Researcher: A tryptophan on one of the target's strands stands out at this site. The target is the mycobacterial lipoprotein LpqH: MTNRSVYAMAAVLAVGLAGCSSPEPPARPAGALAPGTAEIALDGALTETTHDVKCTSDGTVTTLTTGNEESGTTTAVDTLAEPVVRSAELHNVDGFTGSYWEQLGPAGEVEIIGATFLIKGTATGFTQDNPSARVSSEFSIKVAC

The starting design is a 71-residue minibinder: QSLYKYRATLYAKNFNPDDAPVLAQIAKEYGVLIYAIFKEGDYYRFELKAKSREGLMKFVKKFYEFIREIQ

The predicted pose of the binder on its target:
Amino acid sequence: MTNRSVYAMAAVLAVGLAGCSSPEPPARPAGALAPGTAEIALDGALTETTHDVKCTSDGTVTTLTTGNEESGTTTAVDTLAEPVVRSAELHNVDGFTGSYWEQLGPAGEVEIIGATFLIKGTATGFTQDNPSARVSSEFSIKVAC
Amino acid sequence: QSLYKYRATLYAKNFNPDDAPVLAQIAKEYGVLIYAIFKEGDYYRFELKAKSREGLMKFVKKFYEFIREIQ
């Protein structure tokens, strides 16, 4: 009767070690993206996901570029103190072209989650279908360097 | 390493913020990024990065033509 406990313990130890020895992918904070990935949303709708990401730093300003000459974004984030999004330019993102500057309208937001920048704001510009009309769109640009 | 090698700072007094998106598109044609605009009293300070010196110089000329509106 005492030998039942020994069998149960031995079986559990053997199974547990063999099944879970593989390293899991790197633990990223919630909301972070895989390196070299970006997600762009306009007006609350995910519009683009891309692996064309370039991040460069010059002094306290990090410039985050996504996409290409046909369609993409370029943002400038100042990290001297609390992170501040200085500018964001969207070029032909779902047909929208527009820009944001920190001091020209409602302030945007930036959050840094590990190596991921989450940048939100309101851009003013135009759509390819009606380029003479001024419109605004709320953007979310999430970029992992 | 850096996509943009050249920097400049420009000031304008008679700048309409509603024109900033158009100005940014013009800058892009010359390889210029307006990466920050600061409001300083009656002036706006524009911080620029450029891919080439020639593009930067041409954009600076275009910038003042754009701002001045033929004064």

How do they meet?

Modeller: The binder's first helix and second strand flank that residue, Trp101. All structures here are models, and every verdict on binding is a prediction drawn from them, not a measurement. Changes are always to the binder, and the contact partners we name are the target's.

Researcher: Binder Ala20 and Ala24 rest against target Trp101, and Phe38 against Arg86 and Gln103. Is Ala20Asp+Ala24Val+Phe38Arg an improvement?

Modeller: No, it's a large predicted setback, with no reliable placement on the target. Aspartate may sit poorly against the tryptophan ring, and arginine may repel Arg86.

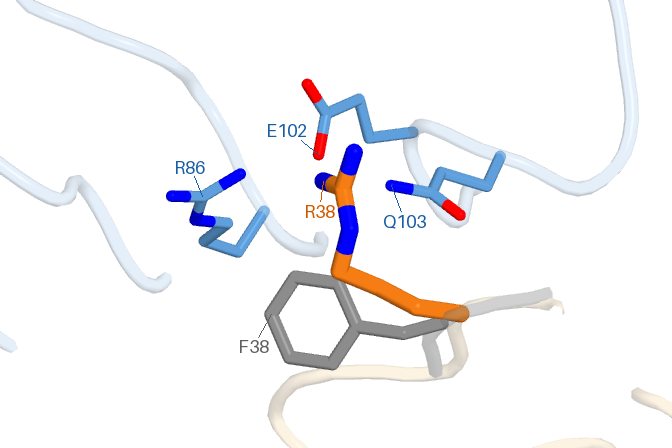
Phe38Arg, overlaid on the earlier pose near Arg86 and Gln103, with the old side chain gray, the new one orange and target residues blue. In every panel, a dashed line is a polar contact in that particular model; the text goes by what most predictions agree on, which may be fewer bonds.

Researcher: Pro21 touches target Thr124, while Ala36 grazes Arg86 and Trp101. Would Pro21Trp+Ala36Asn hurt binding?

Modeller: Yes, it's predicted to hurt badly. The new tryptophan reaches Gly98, Gly125 and Phe126, but Asn36 gains little, and hydrogen bonds to Arg134 and Gln103 disappear. The pair may unsettle neighbouring contacts.

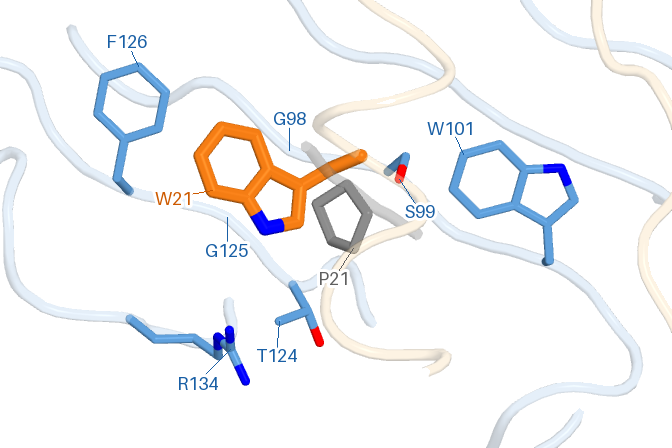
Pro21Trp beside target Thr124, Gly125, Phe126 and Arg134.

Researcher: Leu33 meets target Thr74, and Lys39 makes a backbone hydrogen bond with Gln103. Any benefit from Ala20Asp+Pro21Lys+Leu33Met+Lys39Leu, which also alters the Trp101 and Thr124 contacts?

Modeller: None. It's a severe predicted liability, and no dependable pose emerges. Charge beside Trp101 is again a suspect, though not isolated.

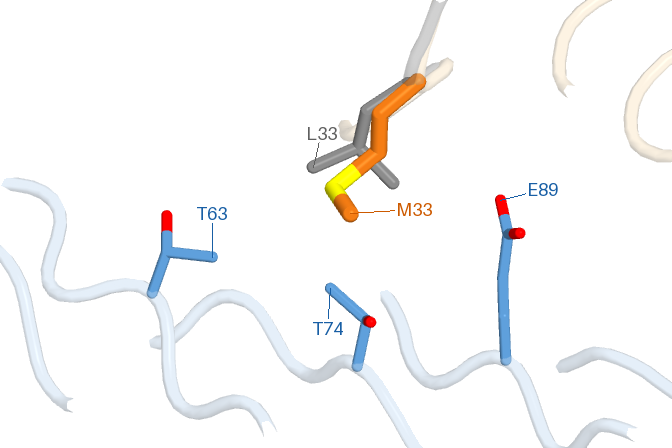
Leu33Met, overlaid on the earlier pose near target Thr63 and Thr74.

Researcher: Phe15, in a loop, brushes target Leu104. Does Phe15Ala+Leu33Arg, which also replaces the Thr74 contact, disrupt association?

Modeller: Yes, modelled association is badly disrupted, leaving the placement uncertain. Arginine may suit the threonine-rich patch poorly, or losing Phe15 may loosen the binder's fold.

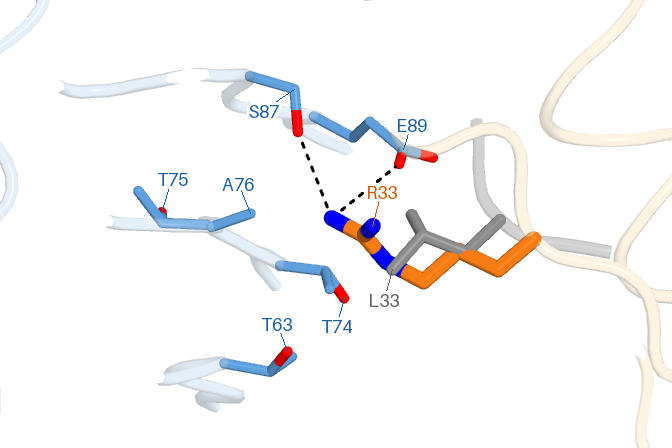
Leu33Arg near target Thr63, Thr74 and Ala76.

Researcher: Val22 has no steady partner, while Phe15, Leu33 and Phe38 have the contacts we've described. Should Phe15Val+Val22Phe+Leu33Tyr+Phe38Val leave binding intact or change it?

Modeller: Change it, much for the worse, by prediction. Val15 meets Leu104, Phe22 reaches Phe126 and Arg134, and Tyr33 hydrogen-bonds to Ser87 and the Ala76 backbone. Val38 only skims Gln103, and binder Tyr35 leaves Val61. With such gains, the contacts don't readily explain the drop.

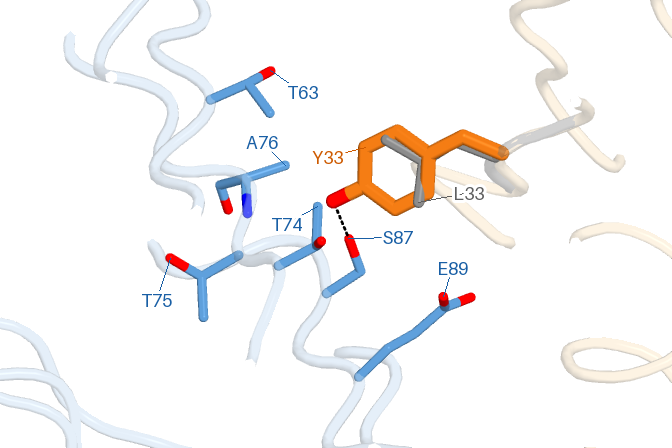
Leu33Tyr among target Thr74, Ala76 and Ser87.

Researcher: Lys49, on the third strand, lightly touches target Asp58, Val61 and Thr63, and Leu33 is still against Thr74. Does Leu33Glu+Lys49Glu improve on the working design?

Modeller: No, predicted binding falls sharply. The binder adopts another pose, with both glutamates forming salt bridges to Arg134. Negative charge probably suits the original surface, near Asp58, poorly.

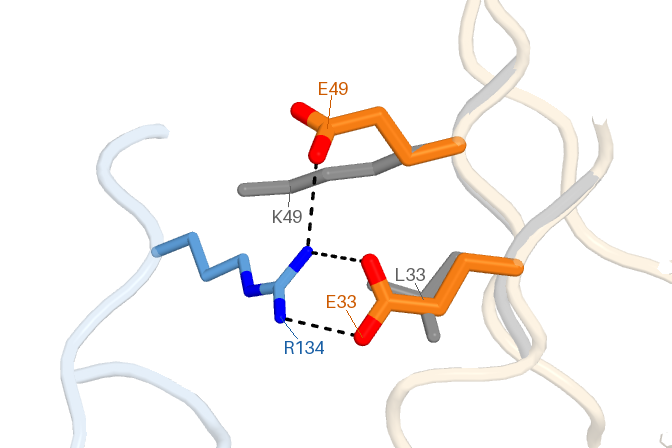
Leu33Glu+Lys49Glu by target Arg134, with the old binder overlaid on the new pose.

Researcher: Tyr35 lies against target Val61 and makes a backbone hydrogen bond with Ser87; Ala8 has no steady partner. Would Ala8Gly+Tyr35Gln+Phe38Ile+Lys49Leu hurt, with the Phe38 and Lys49 contacts also in play?

Modeller: Yes, it's expected to hurt greatly. Gln35 keeps the backbone bond but loses Val61, Ile38 retains only Gln103, and the Lys39 bond goes. Glycine may also weaken the binder's first strand.

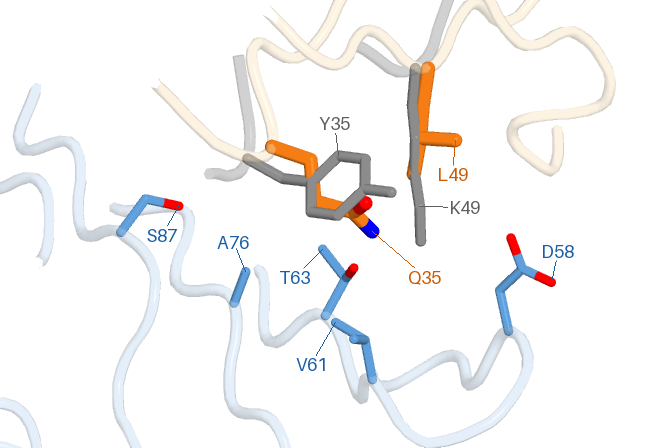
Tyr35Gln+Lys49Leu near target Asp58, Val61 and Ser87.

Researcher: Arg7 forms a salt bridge with target Asp58, Asp18 has a backbone hydrogen bond with Arg134, Tyr44 touches Leu104, and Phe38 meets Arg86 and Gln103. Any benefit from Arg7Glu+Asp18His+Phe38Trp+Tyr44His?

Modeller: None, the predicted loss is large. Glu7 puts like charge beside Asp58, His18 merely rests against Arg134, and binder Ala24 and Ile34 lose contact and hydrogen bonding, respectively, with Trp101. Repulsion plausibly contributes.

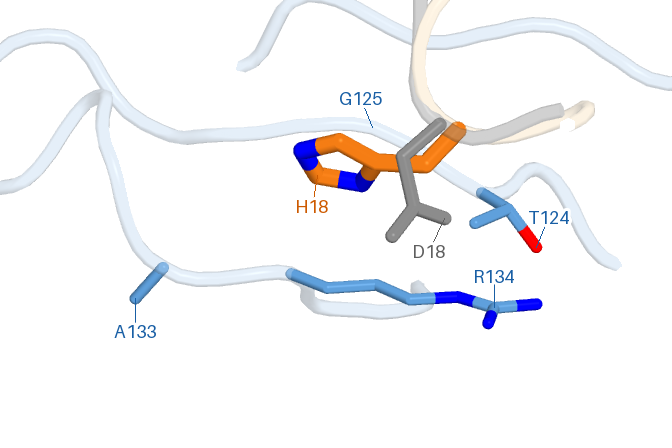
Asp18His near target Thr124 and Arg134, with the old binder overlaid on the new pose.

Researcher: Gln25 touches target Thr97, along the helix from Ala20 at Trp101. Does Ala20Trp+Gln25Thr+Phe38Tyr, which also alters the ring by Gln103, disrupt association?

Modeller: Yes, severely in the prediction, with no trustworthy pose. There may be no room for a bulky ring between the helix and Trp101.

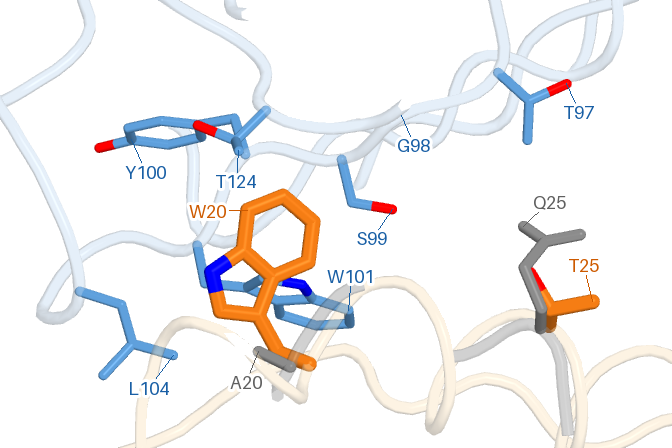
Ala20Trp+Gln25Thr near target Thr97 and Trp101.

Researcher: Lys28 leans on target His91, and Ile34 both contacts Trp101 and makes a backbone hydrogen bond with it. Should Lys28Thr+Ile34Asn+Tyr35Asn+Phe38Asn, also replacing the rings at Val61 and Gln103, leave binding intact?

Modeller: Expect a big change for the worse; the model finds no convincing placement. Asparagines strip nonpolar surface from the second strand and generally favor strands less.

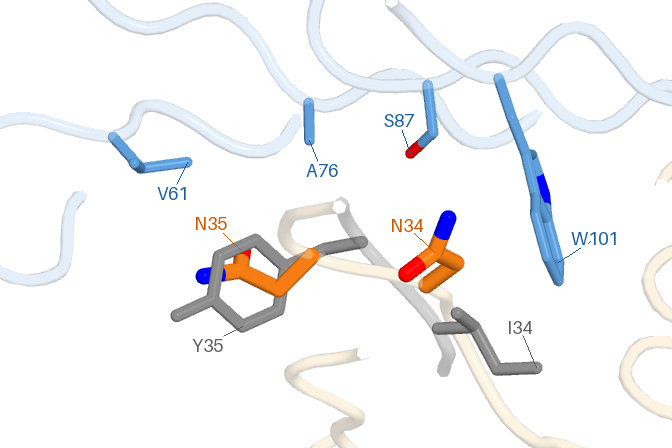
Ile34Asn+Tyr35Asn near target Val61, Ser87 and Trp101.

Researcher: Take Lys28 at His91 again, and Ala36 with its faint Arg86 and Trp101 contacts. Is Lys28Arg+Ala36Asn an improvement?

Modeller: Yes, a predicted improvement, and it becomes the working design. Arg28 keeps His91 and hydrogen-bonds to the Glu69 backbone, while Asn36 bonds to Gln103. These seem to outweigh lost contacts with Val61, Ser87 and Arg86. Asn36 also featured in a poor variant, which hints at arginine's reach, but neither change is isolated.

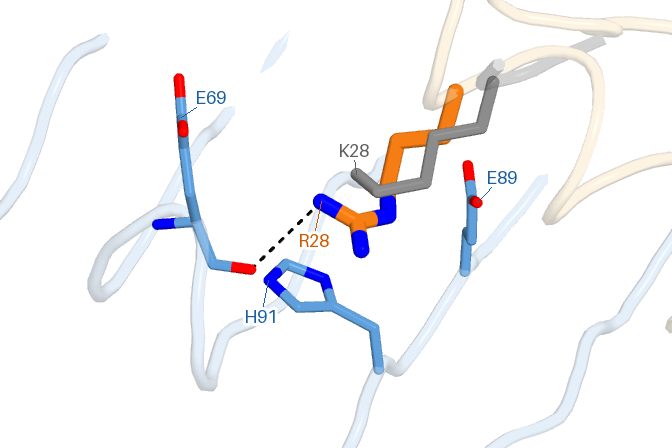
Lys28Arg beside target Glu69, Glu89 and His91.

Researcher: Pro21 now touches target Thr124 and Gly125, and Leu3 grazes Lys54 and Thr56. Ile37 contacts Trp101 and Leu104, the latter shared with Tyr44. Would Leu3Phe+Pro21Asp+Ile37Trp+Tyr44Lys hurt?

Modeller: Yes, it's predicted to hurt heavily, and the pose becomes unreliable. Trp37 may crowd Trp101, while the new charges replace largely nonpolar contacts.

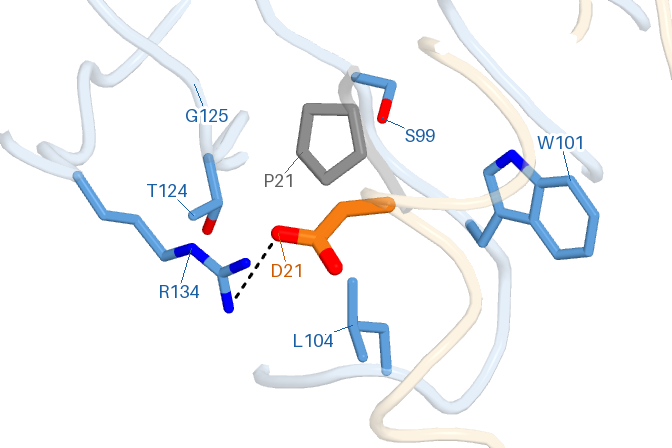
Pro21Asp near target Trp101, Thr124 and Gly125.

Researcher: Ser2 sits against target Asp58, Asp18 against Arg134, and Ala20 against Trp101. Any benefit from Ser2Leu+Asp18Glu+Ala20Glu?

Modeller: None. It's a major predicted liability, without a credible pose. Every larger residue tried at position 20 has accompanied a steep drop, suggesting tight space, though other changes always came along.

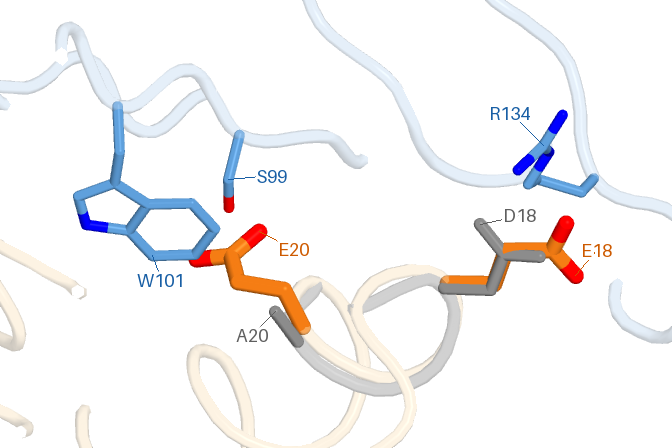
Ala20Glu+Asp18Glu, overlaid on the earlier pose near target Trp101 and Arg134.

Researcher: Pro21 meets target Thr124 and Gly125, Gln25 meets Thr97, Leu33 meets Thr74, and Phe38 meets Gln103. Does Pro21Trp+Gln25Phe+Leu33Phe+Phe38Leu disrupt association?

Modeller: No, predicted association is promoted, and all these changes carry forward. Trp21 spreads across Thr124, Gly125, Phe126 and Arg134, and Phe25 joins it at Phe126 while keeping Thr97. Phe33 covers Thr63, Thr74, Thr75 and Ala76, and Leu38 keeps Gln103. Asn36 loses its Gln103 bond, but Tyr35 regains Ser87. Broad rings probably cover these surfaces better. Since Pro21Trp fared badly earlier, its value seems to depend on its neighbours.

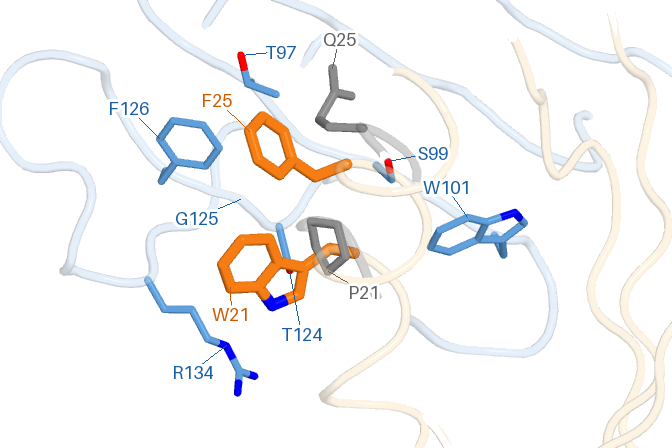
Pro21Trp+Gln25Phe around target Thr97, Thr124, Phe126 and Arg134.

Researcher: Asp19 and Glu29 have no steady partners, and Tyr35 holds just its backbone bond with target Ser87. Should Asp19Tyr+Glu29Lys+Tyr35Trp leave binding intact or change it?

Modeller: Change it, for the better, the model predicts, so this is the new working design. Trp35 keeps the bond and reaches Val61 and Ala76, a nonpolar patch that plausibly suits the larger ring. Binder Tyr4 also gains Thr63. Tyr19 and Lys29 make no steady contact, but could help indirectly.

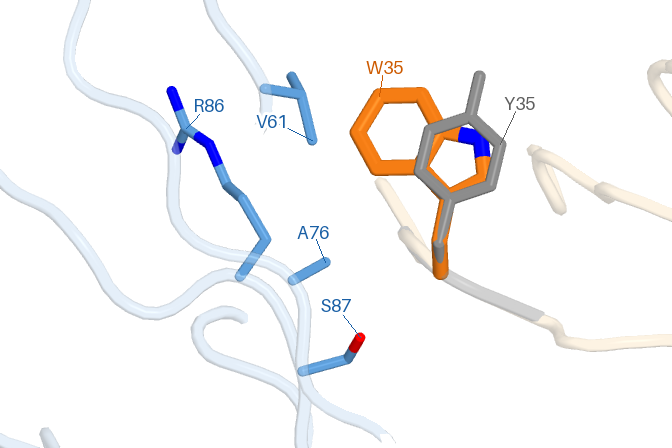
Tyr35Trp beside target Val61, Ala76 and Ser87.

Researcher: Phe33 covers the target's threonines and Ala76, and Ile34 holds Trp101. Is Phe33Gln+Ile34Tyr an improvement?

Modeller: No, it's a large step backward in the prediction, with no settled pose. Glutamine likely gives up the ring's coverage, and tyrosine may be too big beside Trp101.

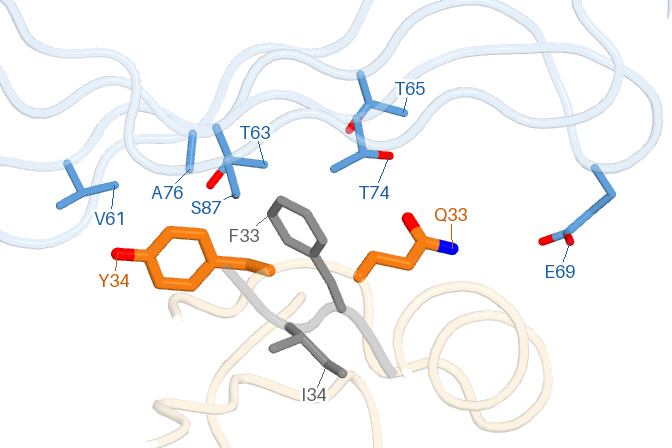
Phe33Gln+Ile34Tyr near target Thr63, Thr74 and Ala76.

Researcher: Leu3 now skims target Thr56 and Thr65, and Ala24 rests against Trp101. Would Leu3Val+Ala24Gly hurt?

Modeller: No, the model suggests no real effect, and the working design stays. Val3 grazes Lys54, while Gly24 only brushes Glu89, Ser99 and Trp101. Apparently the alanine's methyl group is dispensable here.

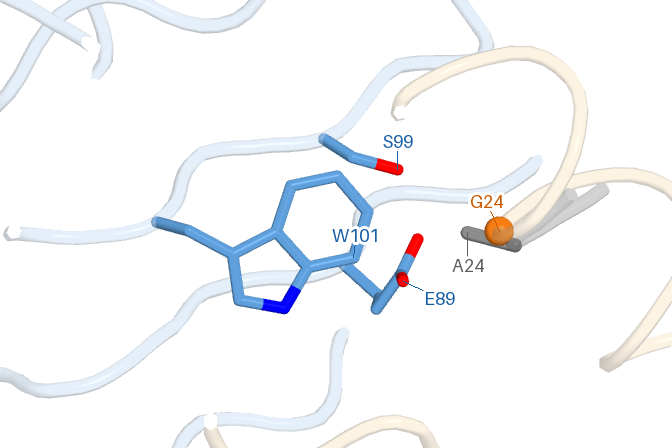
Ala24Gly near target Glu89, Ser99 and Trp101.

Researcher: Phe25 contacts target Thr97 and Phe126, Arg28 bonds to His91 and forms a salt bridge with Glu69, and Trp35 covers Val61 and Ala76. Any benefit from Phe25Glu+Arg28Lys+Trp35Tyr?

Modeller: None, predicted binding is far weaker. The pose shifts, leaving Glu25 and Lys28 faintly touching Gly114 and Ile112, and Tyr35 against Ser57. Losing several anchors together is the likely cause.

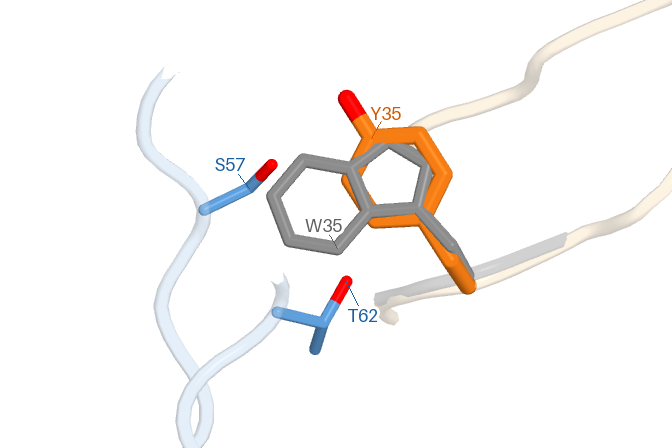
Trp35Tyr near target Ser57 and Thr62, with the old binder overlaid on the new pose.

Researcher: Which design comes out best?

Modeller: The one carrying Asp19Tyr+Pro21Trp+Gln25Phe+Lys28Arg+Glu29Lys+Leu33Phe+Tyr35Trp+Ala36Asn+Phe38Leu. Its modelled interface is confident, and its predicted binding is far better than the start's. Its sequence is: QSLYKYRATLYAKNFNPDYAWVLAFIARKYGVFIWNILKEGDYYRFELKAKSREGLMKFVKKFYEFIREIQ

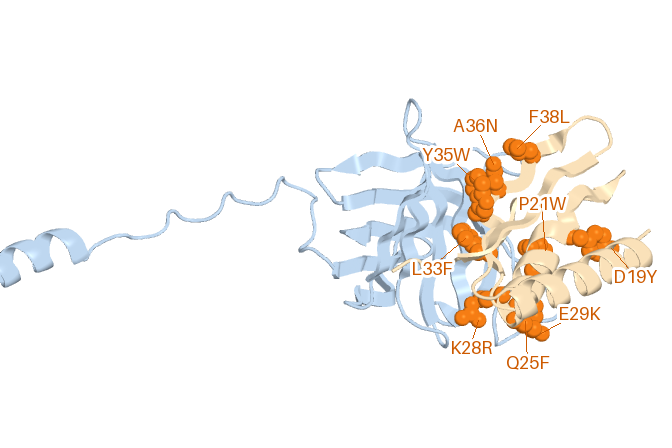
The final complex, with the target pale blue, the binder pale orange and side chains that differ from the start as orange spheres.

Researcher: So what does this target want?

Modeller: Around target Trp101, the predictions favor small binder residues at 20 and 24 and isoleucines at 34 and 37. Farther out they favor aromatic rings: Trp21 and Phe25 at target Phe126, Phe33 across the threonines, and Trp35 at Val61 and Ala76. Binder Pro17 and Tyr44 cover Leu104, Leu38 suffices at Gln103, and backbone hydrogen bonds at 34, 35 and 39 secure the second strand.

Complementary charges ring the site, with binder Arg7 at target Asp58, Asp18 at Arg134, and Arg28 and Lys51 at Glu69. Because changes came in groups, individual preferences remain inferences, but the predictions favor avoiding bulk or charge at 20, acids facing Asp58, and charged or small polar replacements at 33 through 35.